# Side-chain changes in a minibinder against a Bradyrhizobium diguanylate cyclase

The target is a diguanylate cyclase from Bradyrhizobium, or one domain of it: MTEQKDLQEKLAALATSDGLTGIANRRHFDERLAEEWARAKRDGTPLSLLLADVDHFKKFNDQYGHQAGDACLRALARILSAQVRRPADVAARYGGEEFALLLPNTDAEGCELVGENVRRALRDLGMLHALNLPSKIVTVSLGGATNLPSEGAMDCGSLVAAADRALYAAKDNGRDRLVMSGQVVAWPGARSA

The starting design is a 63-residue minibinder: MSRRRRERDIRELRQLFKDYLELNKIVNEKYKKNGEPPEDPDKLLKSYDKRFDKALDRILRRR

Computed backbone of the complex, before any changes:
């Protein structure tokens, strides 16, 4: 009776949740992304995605050990969870140090606001990361993308690819920042040709 | 008042995290010296994990 229900609940959590952070795992995120893409296409509403990566996480683990690294991941997951305000929003651990936040019915400005809130919330904690120069605290880089699926004709993979390219640009531009897809990023030393 | 409490909670989190980093270094150094990893973190590391998460929850309060 209750023992069988408890086991079923544990198995469901293993199938949908990341064991370290308690937020969605990648498999569950991918399912929700496809569902919300189809919904946004049907409803004519925008869909936004943020991808996040903890800055210099390998250096952190090498210096302080994986257990300390796990604390960093739990902190970021809690911050992302605090941004999940609606039933359709999804926070997920997308990879080892990579996270995703899916924001249905959210335009690029809303996505950018949420992403900056995440970045600032993590900085405000001021968690020591001596090798993450210049700040010497744990920070995160984010890439954001927004599509209007009813008008784009692409699949949800294009949304992920756009956010991933933006995340790469955030890292390439010095980390500890949010880049939105389509944003022009000025580099020190960039040449006009 | 709410801002002053938040600032104190953040200072406490930062100190807990600093102590946790130092403890993890000590545990990892003992692992390297002895050649045997612990199967689980010792009781002290788990205590710091719980204290850290509790402090984090206070700072990030759901609204």
């Amino acid at each position: 009776m209750t023992e069988q229900k408890d086991l079923q609940e544990k198995l469901a959590a293993l199938a949908t949740s990341d064991g370290l952070t308690g937020i969605a795992n990648r498999r569950h995120f991918d399912e929700r992304l496809a569902e919300e893409w189809a919904r946004a296409k049907r409803d004519g509403t925008p869909l936004s995605l943020l991808l996040a990566d903890v800055d210099h996480f390998k250096k952190f683990n090498d210096q302080y050990g994986h257990q300390a690294g796990d604390a960093c991941l739990r902190a970021l997951a809690r911050i992302l969870s605090a941004q999940v305000r609606r039933p359709a929003d999804v926070a997920a651990r997308y990879g080892g140090e990579e996270f995703a936040l899916l924001l249905p019915n959210t335009d690029a400005e809303g996505c950018e606001l949420v992403g900056e809130n995440v970045r600032r919330a993590l900085r405000d904690l001021g968690m020591l990361h001596a090798l993450n120069l210049p700040s010497k605290i744990v920070t995160v880089s984010l890439g954001g993308a927004t599509n209007l699926p009813s008008e784009g004709a692409m699949d949800c993979g294009s949304l992920v690819a756009a956010a991933d390219r933006a995340l790469y640009a955030a890292k390439d531009n010095g980390r500890d920042r949010l880049v939105m897809s389509g944003q022009v990023v000025a580099w020190p030393g960039a040449r006009s040709a | 008042m709410s801002r002053r409490r938040r600032e104190r909670d953040i200072r406490e989190l930062r100190q807990l995290f600093k102590d946790y980093l130092e403890l993890n270094k000590i545990v990892n150094e003992k692992y390297k010296k002895n050649g045997e990893p612990p199967e689980d973190p010792d009781k002290l590391l788990k205590s710091y994990d719980k204290r850290f998460d509790k402090a984090l929850d206070r700072i990030l309060r759901r609204r």

The site spans helices and loops, with hydrophobic residues flanked by arginines. On the binder's first helix, I10, L13 and R14 gather around target L125, while F17 and L21 cover target F60 and L128. On its second helix, F52, L56 and L60 lie along target A71, A75 and I79, and D49, D53 and D57 form salt bridges with target R74 or R78.

All structures and outcomes here are computed, so they are plausible predictions that no measurement has checked.

## L to S at position 21, D to Q at position 49

Together, these changes are predicted to be very harmful. Binder L21 nestles among target F60, Y64 and L128, whereas serine only grazes Y64 and A68. Glutamine gives up the salt bridge to target R74. Either loss could matter, and the starting design remains the parent sequence.

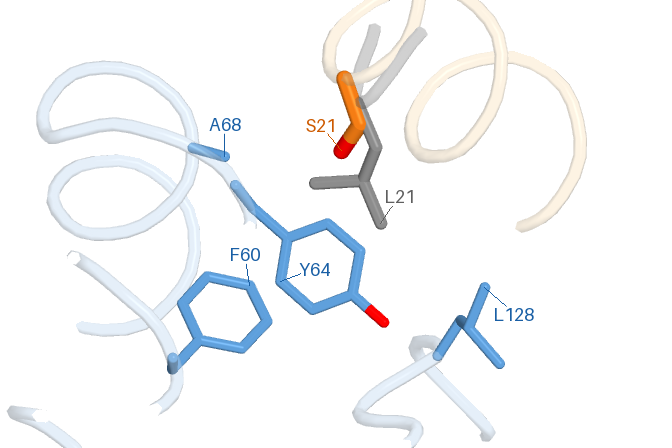
L to S at position 21 beside target F60, Y64, A68 and L128, with the old side chain gray, the new one orange and the target blue. Dashes in these pictures mark polar contacts in a single prediction; some don't hold up in repeat predictions, and the text doesn't count them.

## I to V at position 10, R to H at position 14

Predicted affinity is much lower for this variant. The shorter valine scarcely reaches target L125. Histidine keeps arginine's hydrogen bond to the backbone of target L125 but loses the one to D124. Both changes seem to loosen the same end of the site.

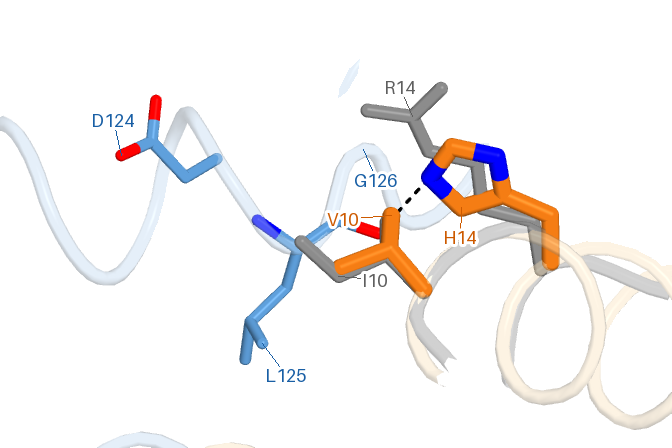
I to V at position 10 and R to H at position 14, with target D124, L125 and G126.

## Q to K at position 15, R to G at position 62

This pair is predicted to be harmless. Neither position has a lasting contact with the target before or after, which probably explains the tolerance. Variants that merely match the parent sequence are not carried forward.

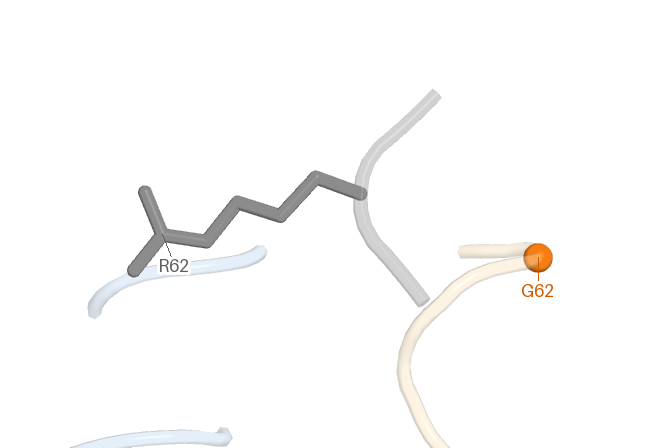
R to G at position 62, with the old binder overlaid on the new pose and no target residue near enough to draw.

## F to Y at position 17

This change is expected to hurt badly. The ring still meets target F60 and M127 but loses L128. Tyrosine adds only a hydroxyl, so the likely cost is fitting a polar group into a snug, greasy spot.

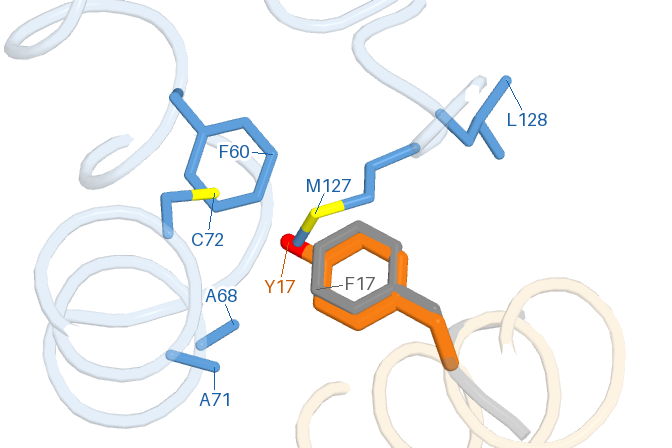
F to Y at position 17, among target F60, A71, M127 and L128.

## F to E at position 17, L to M at position 60

Predicted affinity falls steeply. In the parent sequence, F17 rests against target F60, M127 and L128, and L60 against target R78 and I79. The variant cannot be placed reliably, so its contacts are unknown. A charge in the hydrophobic patch is the natural suspect, though methionine may contribute.

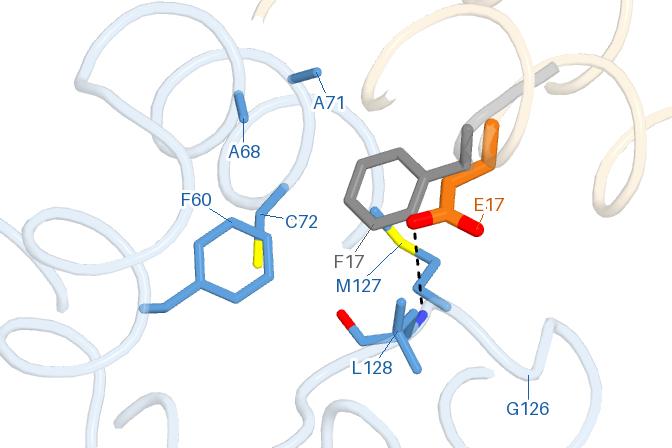
F to E at position 17, with target F60, A71, M127 and L128.

## L to V at position 13

Valine here is predicted to be harmful. Leucine leans on target L125, which the shorter side chain only brushes, suggesting that reach matters. Farther along the helix, binder K25 also loses contact with target Y64.

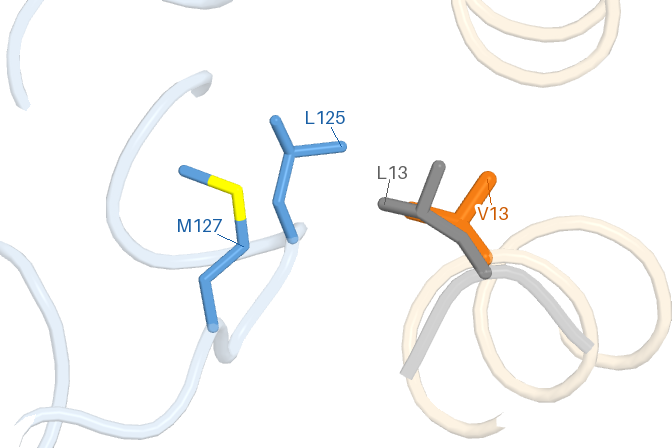
L to V at position 13, near target L125 and M127.

## Y to Q at position 20

Predicted affinity is about unchanged. Tyrosine lies against target Q67 and A68 and hydrogen-bonds to the Q67 backbone, while glutamine just skims target A71. The tyrosine's contacts appear dispensable, or perhaps a new contact between binder F17 and target A71 compensates.

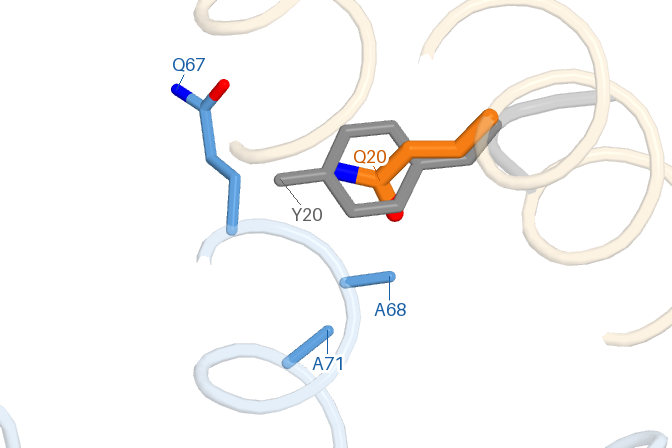
Y to Q at position 20, with target Q67, A68 and A71.

## N to S at position 24, R to A at position 61

These changes are expected to make little difference. Asparagine and serine both make only glancing contact near target Y64 and A68, and position 61 has no steady partner either way. There seems to be little to lose.

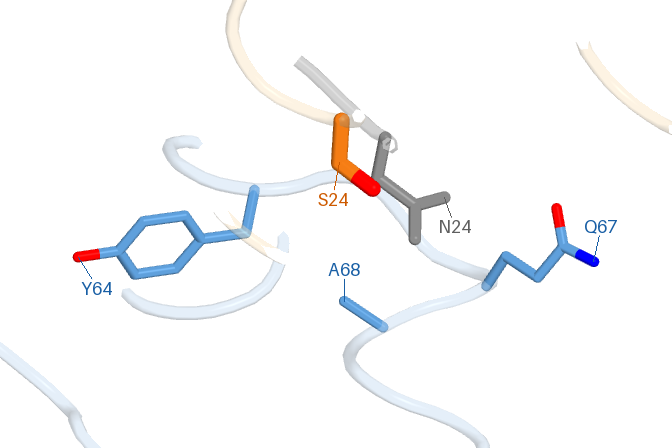
N to S at position 24, beside target Y64, Q67 and A68.

## K to I at position 18

This change is predicted to be harmless. Isoleucine settles against target L128, which lysine hardly reaches. The extra contact brings no clear gain, perhaps because binder F17 and L21 already cover that leucine.

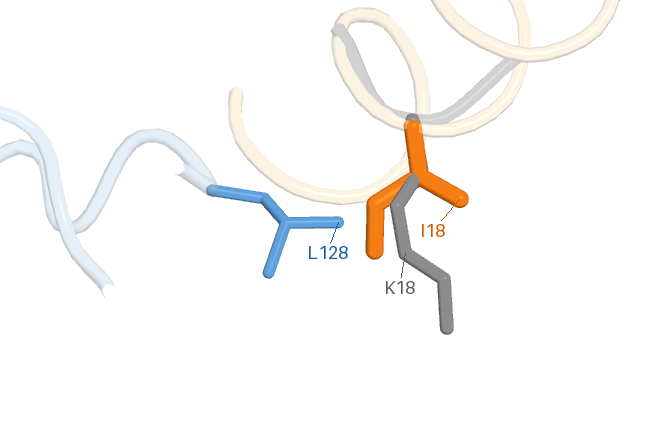
K to I at position 18, next to target L128.

## I to L at position 10, D to S at position 49

This pair is predicted to be helpful. Leucine keeps isoleucine's contact with target L125, and serine replaces the salt bridge to target R74 with a hydrogen bond. Elsewhere, binder D53 gains contact with target R78, while binder F52 and I59 lose target A75 and L125, respectively. Leucine may fit better, or serine may cost less to strip of water, but their effects cannot be separated. This variant becomes the parent sequence.

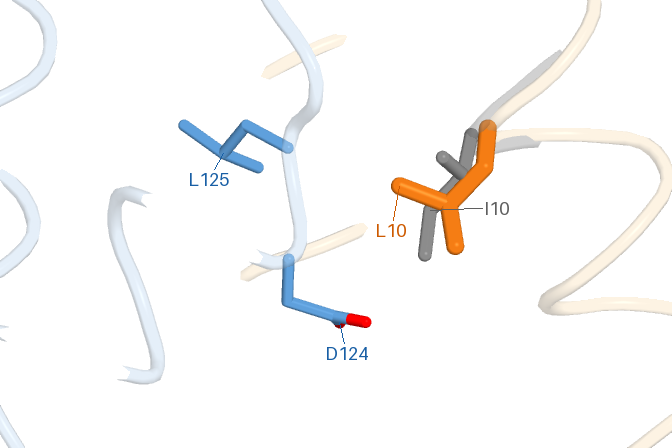
I to L at position 10, with target D124 and L125.

## Y to F at position 20, L to Q at position 21

Predicted affinity is lower than for the new parent sequence. Phenylalanine lies against target Q67, A68 and A71 but cannot make tyrosine's hydrogen bond. Glutamine keeps target Y64 and trades hydrophobic contact with F60 and L128 for a hydrogen bond to the L128 backbone. Binder F17 also loses target L128. Thinner hydrophobic cover may contribute, but neither change can be blamed alone.

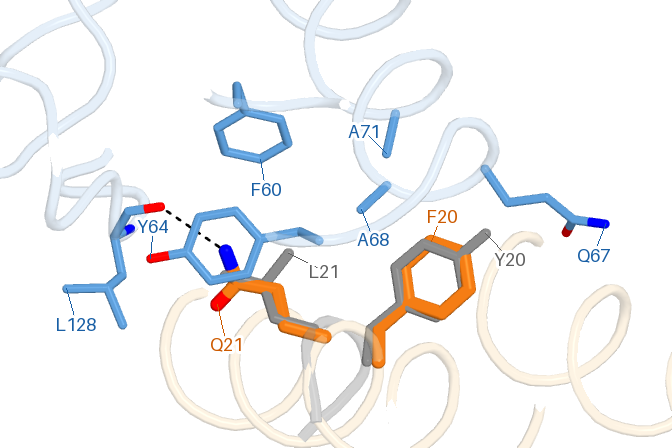
Y to F at position 20 and L to Q at position 21, with target F60, Y64, Q67 and L128.

## N to S at position 24

On its own, this change is predicted to be harmless. In the current parent sequence, asparagine rests on target A68, and serine instead hydrogen-bonds to the backbone of target Y64. The exchange looks even, and N24 stays.

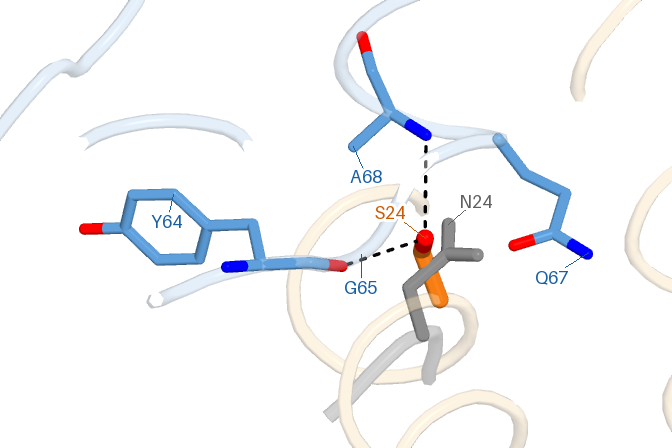
N to S at position 24, near target Y64, G65, Q67 and A68.

## L to N at position 45

Asparagine here is expected to hurt. It contacts and hydrogen-bonds to target Q67, which leucine only grazes, while binder Y20 stops packing against that glutamine. These contacts do not readily explain the result. One possibility is that asparagine, a poor helix former, unsettles the binder's second helix.

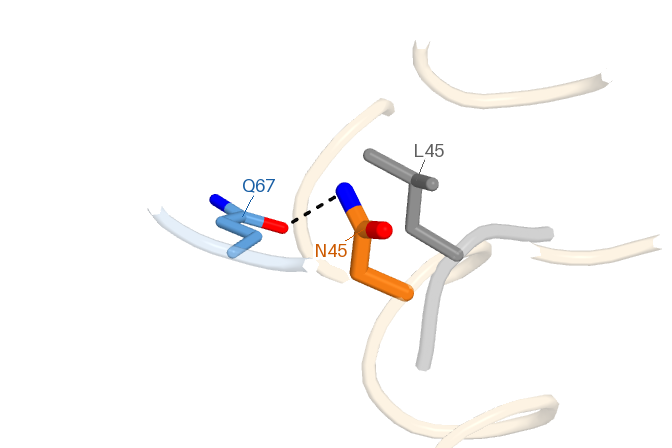
L to N at position 45, beside target Q67.

## P to L at position 41

Predicted affinity is higher with this change. Neither residue makes steady contact with the target, so the interface offers no direct explanation. Leucine may stabilize the second helix or its fit against the first. The change joins L10 and S49 in the parent sequence.

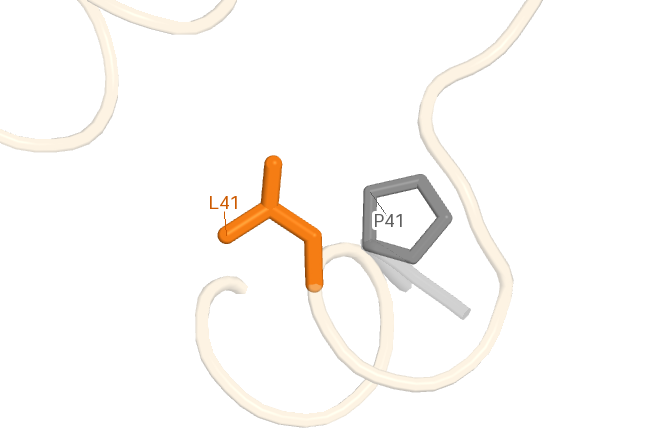
P to L at position 41, with no target residue close enough to draw.

## L to Q at position 21, L to V at position 56

Together, these changes are expected to neither help nor hurt. Glutamine again keeps target Y64 and swaps packing against F60 and L128 for a backbone hydrogen bond to L128. Valine holds target A75 and R78 but loses L125. Binder F52 and I59 regain target A75 and L125, which may offset the losses. The parent sequence stays as it is.

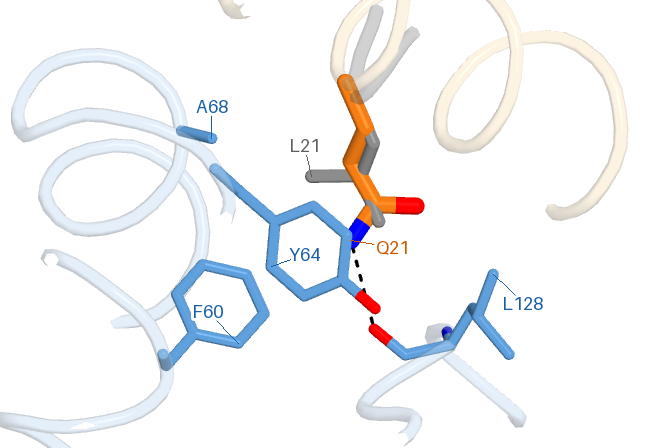
L to Q at position 21, with target F60, Y64, A68 and L128.

## The final design

The best design overall is: MSRRRRERDLRELRQLFKDYLELNKIVNEKYKKNGEPPEDLDKLLKSYSKRFDKALDRILRRR

It carries I to L at position 10, P to L at position 41 and D to S at position 49. Its predicted affinity is much higher than the starting design's, and its interface is modelled with confidence.

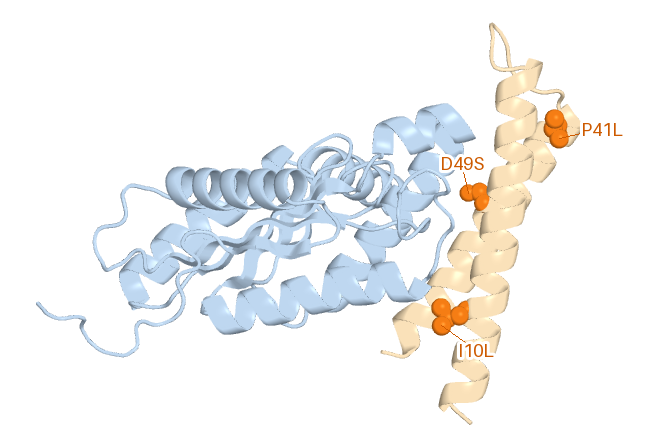
The final complex, with the target pale blue, the binder pale orange and the side chains that differ from the start as orange spheres.

## What this target wants from a binder

The predictions favor phenylalanine at binder position 17, against target F60, M127 and L128, and disfavor even an added hydroxyl there. Around target L125, they favor leucines at positions 10 and 13 and an arginine at 14 that reaches the target backbone. Variants that shorten these side chains fare worse. Leucine is the safest choice at 21, where glutamine is tolerated in one pairing but not another, and serine appears only in a strongly disfavored variant.

On the second helix, the favored design sets hydrophobic F52, L56 and L60 against the target and pairs D53 and D57 with target R74 and R78, though none of these is tested alone. Position 49 need not be acidic, since serine serves alongside L10. Leucine is preferred to proline at 41 and to asparagine at 45, possibly for the binder's own fold. Positions 18, 20 and 24 allow some latitude, and an extra contact or hydrogen bond at the rim does not by itself raise predicted affinity.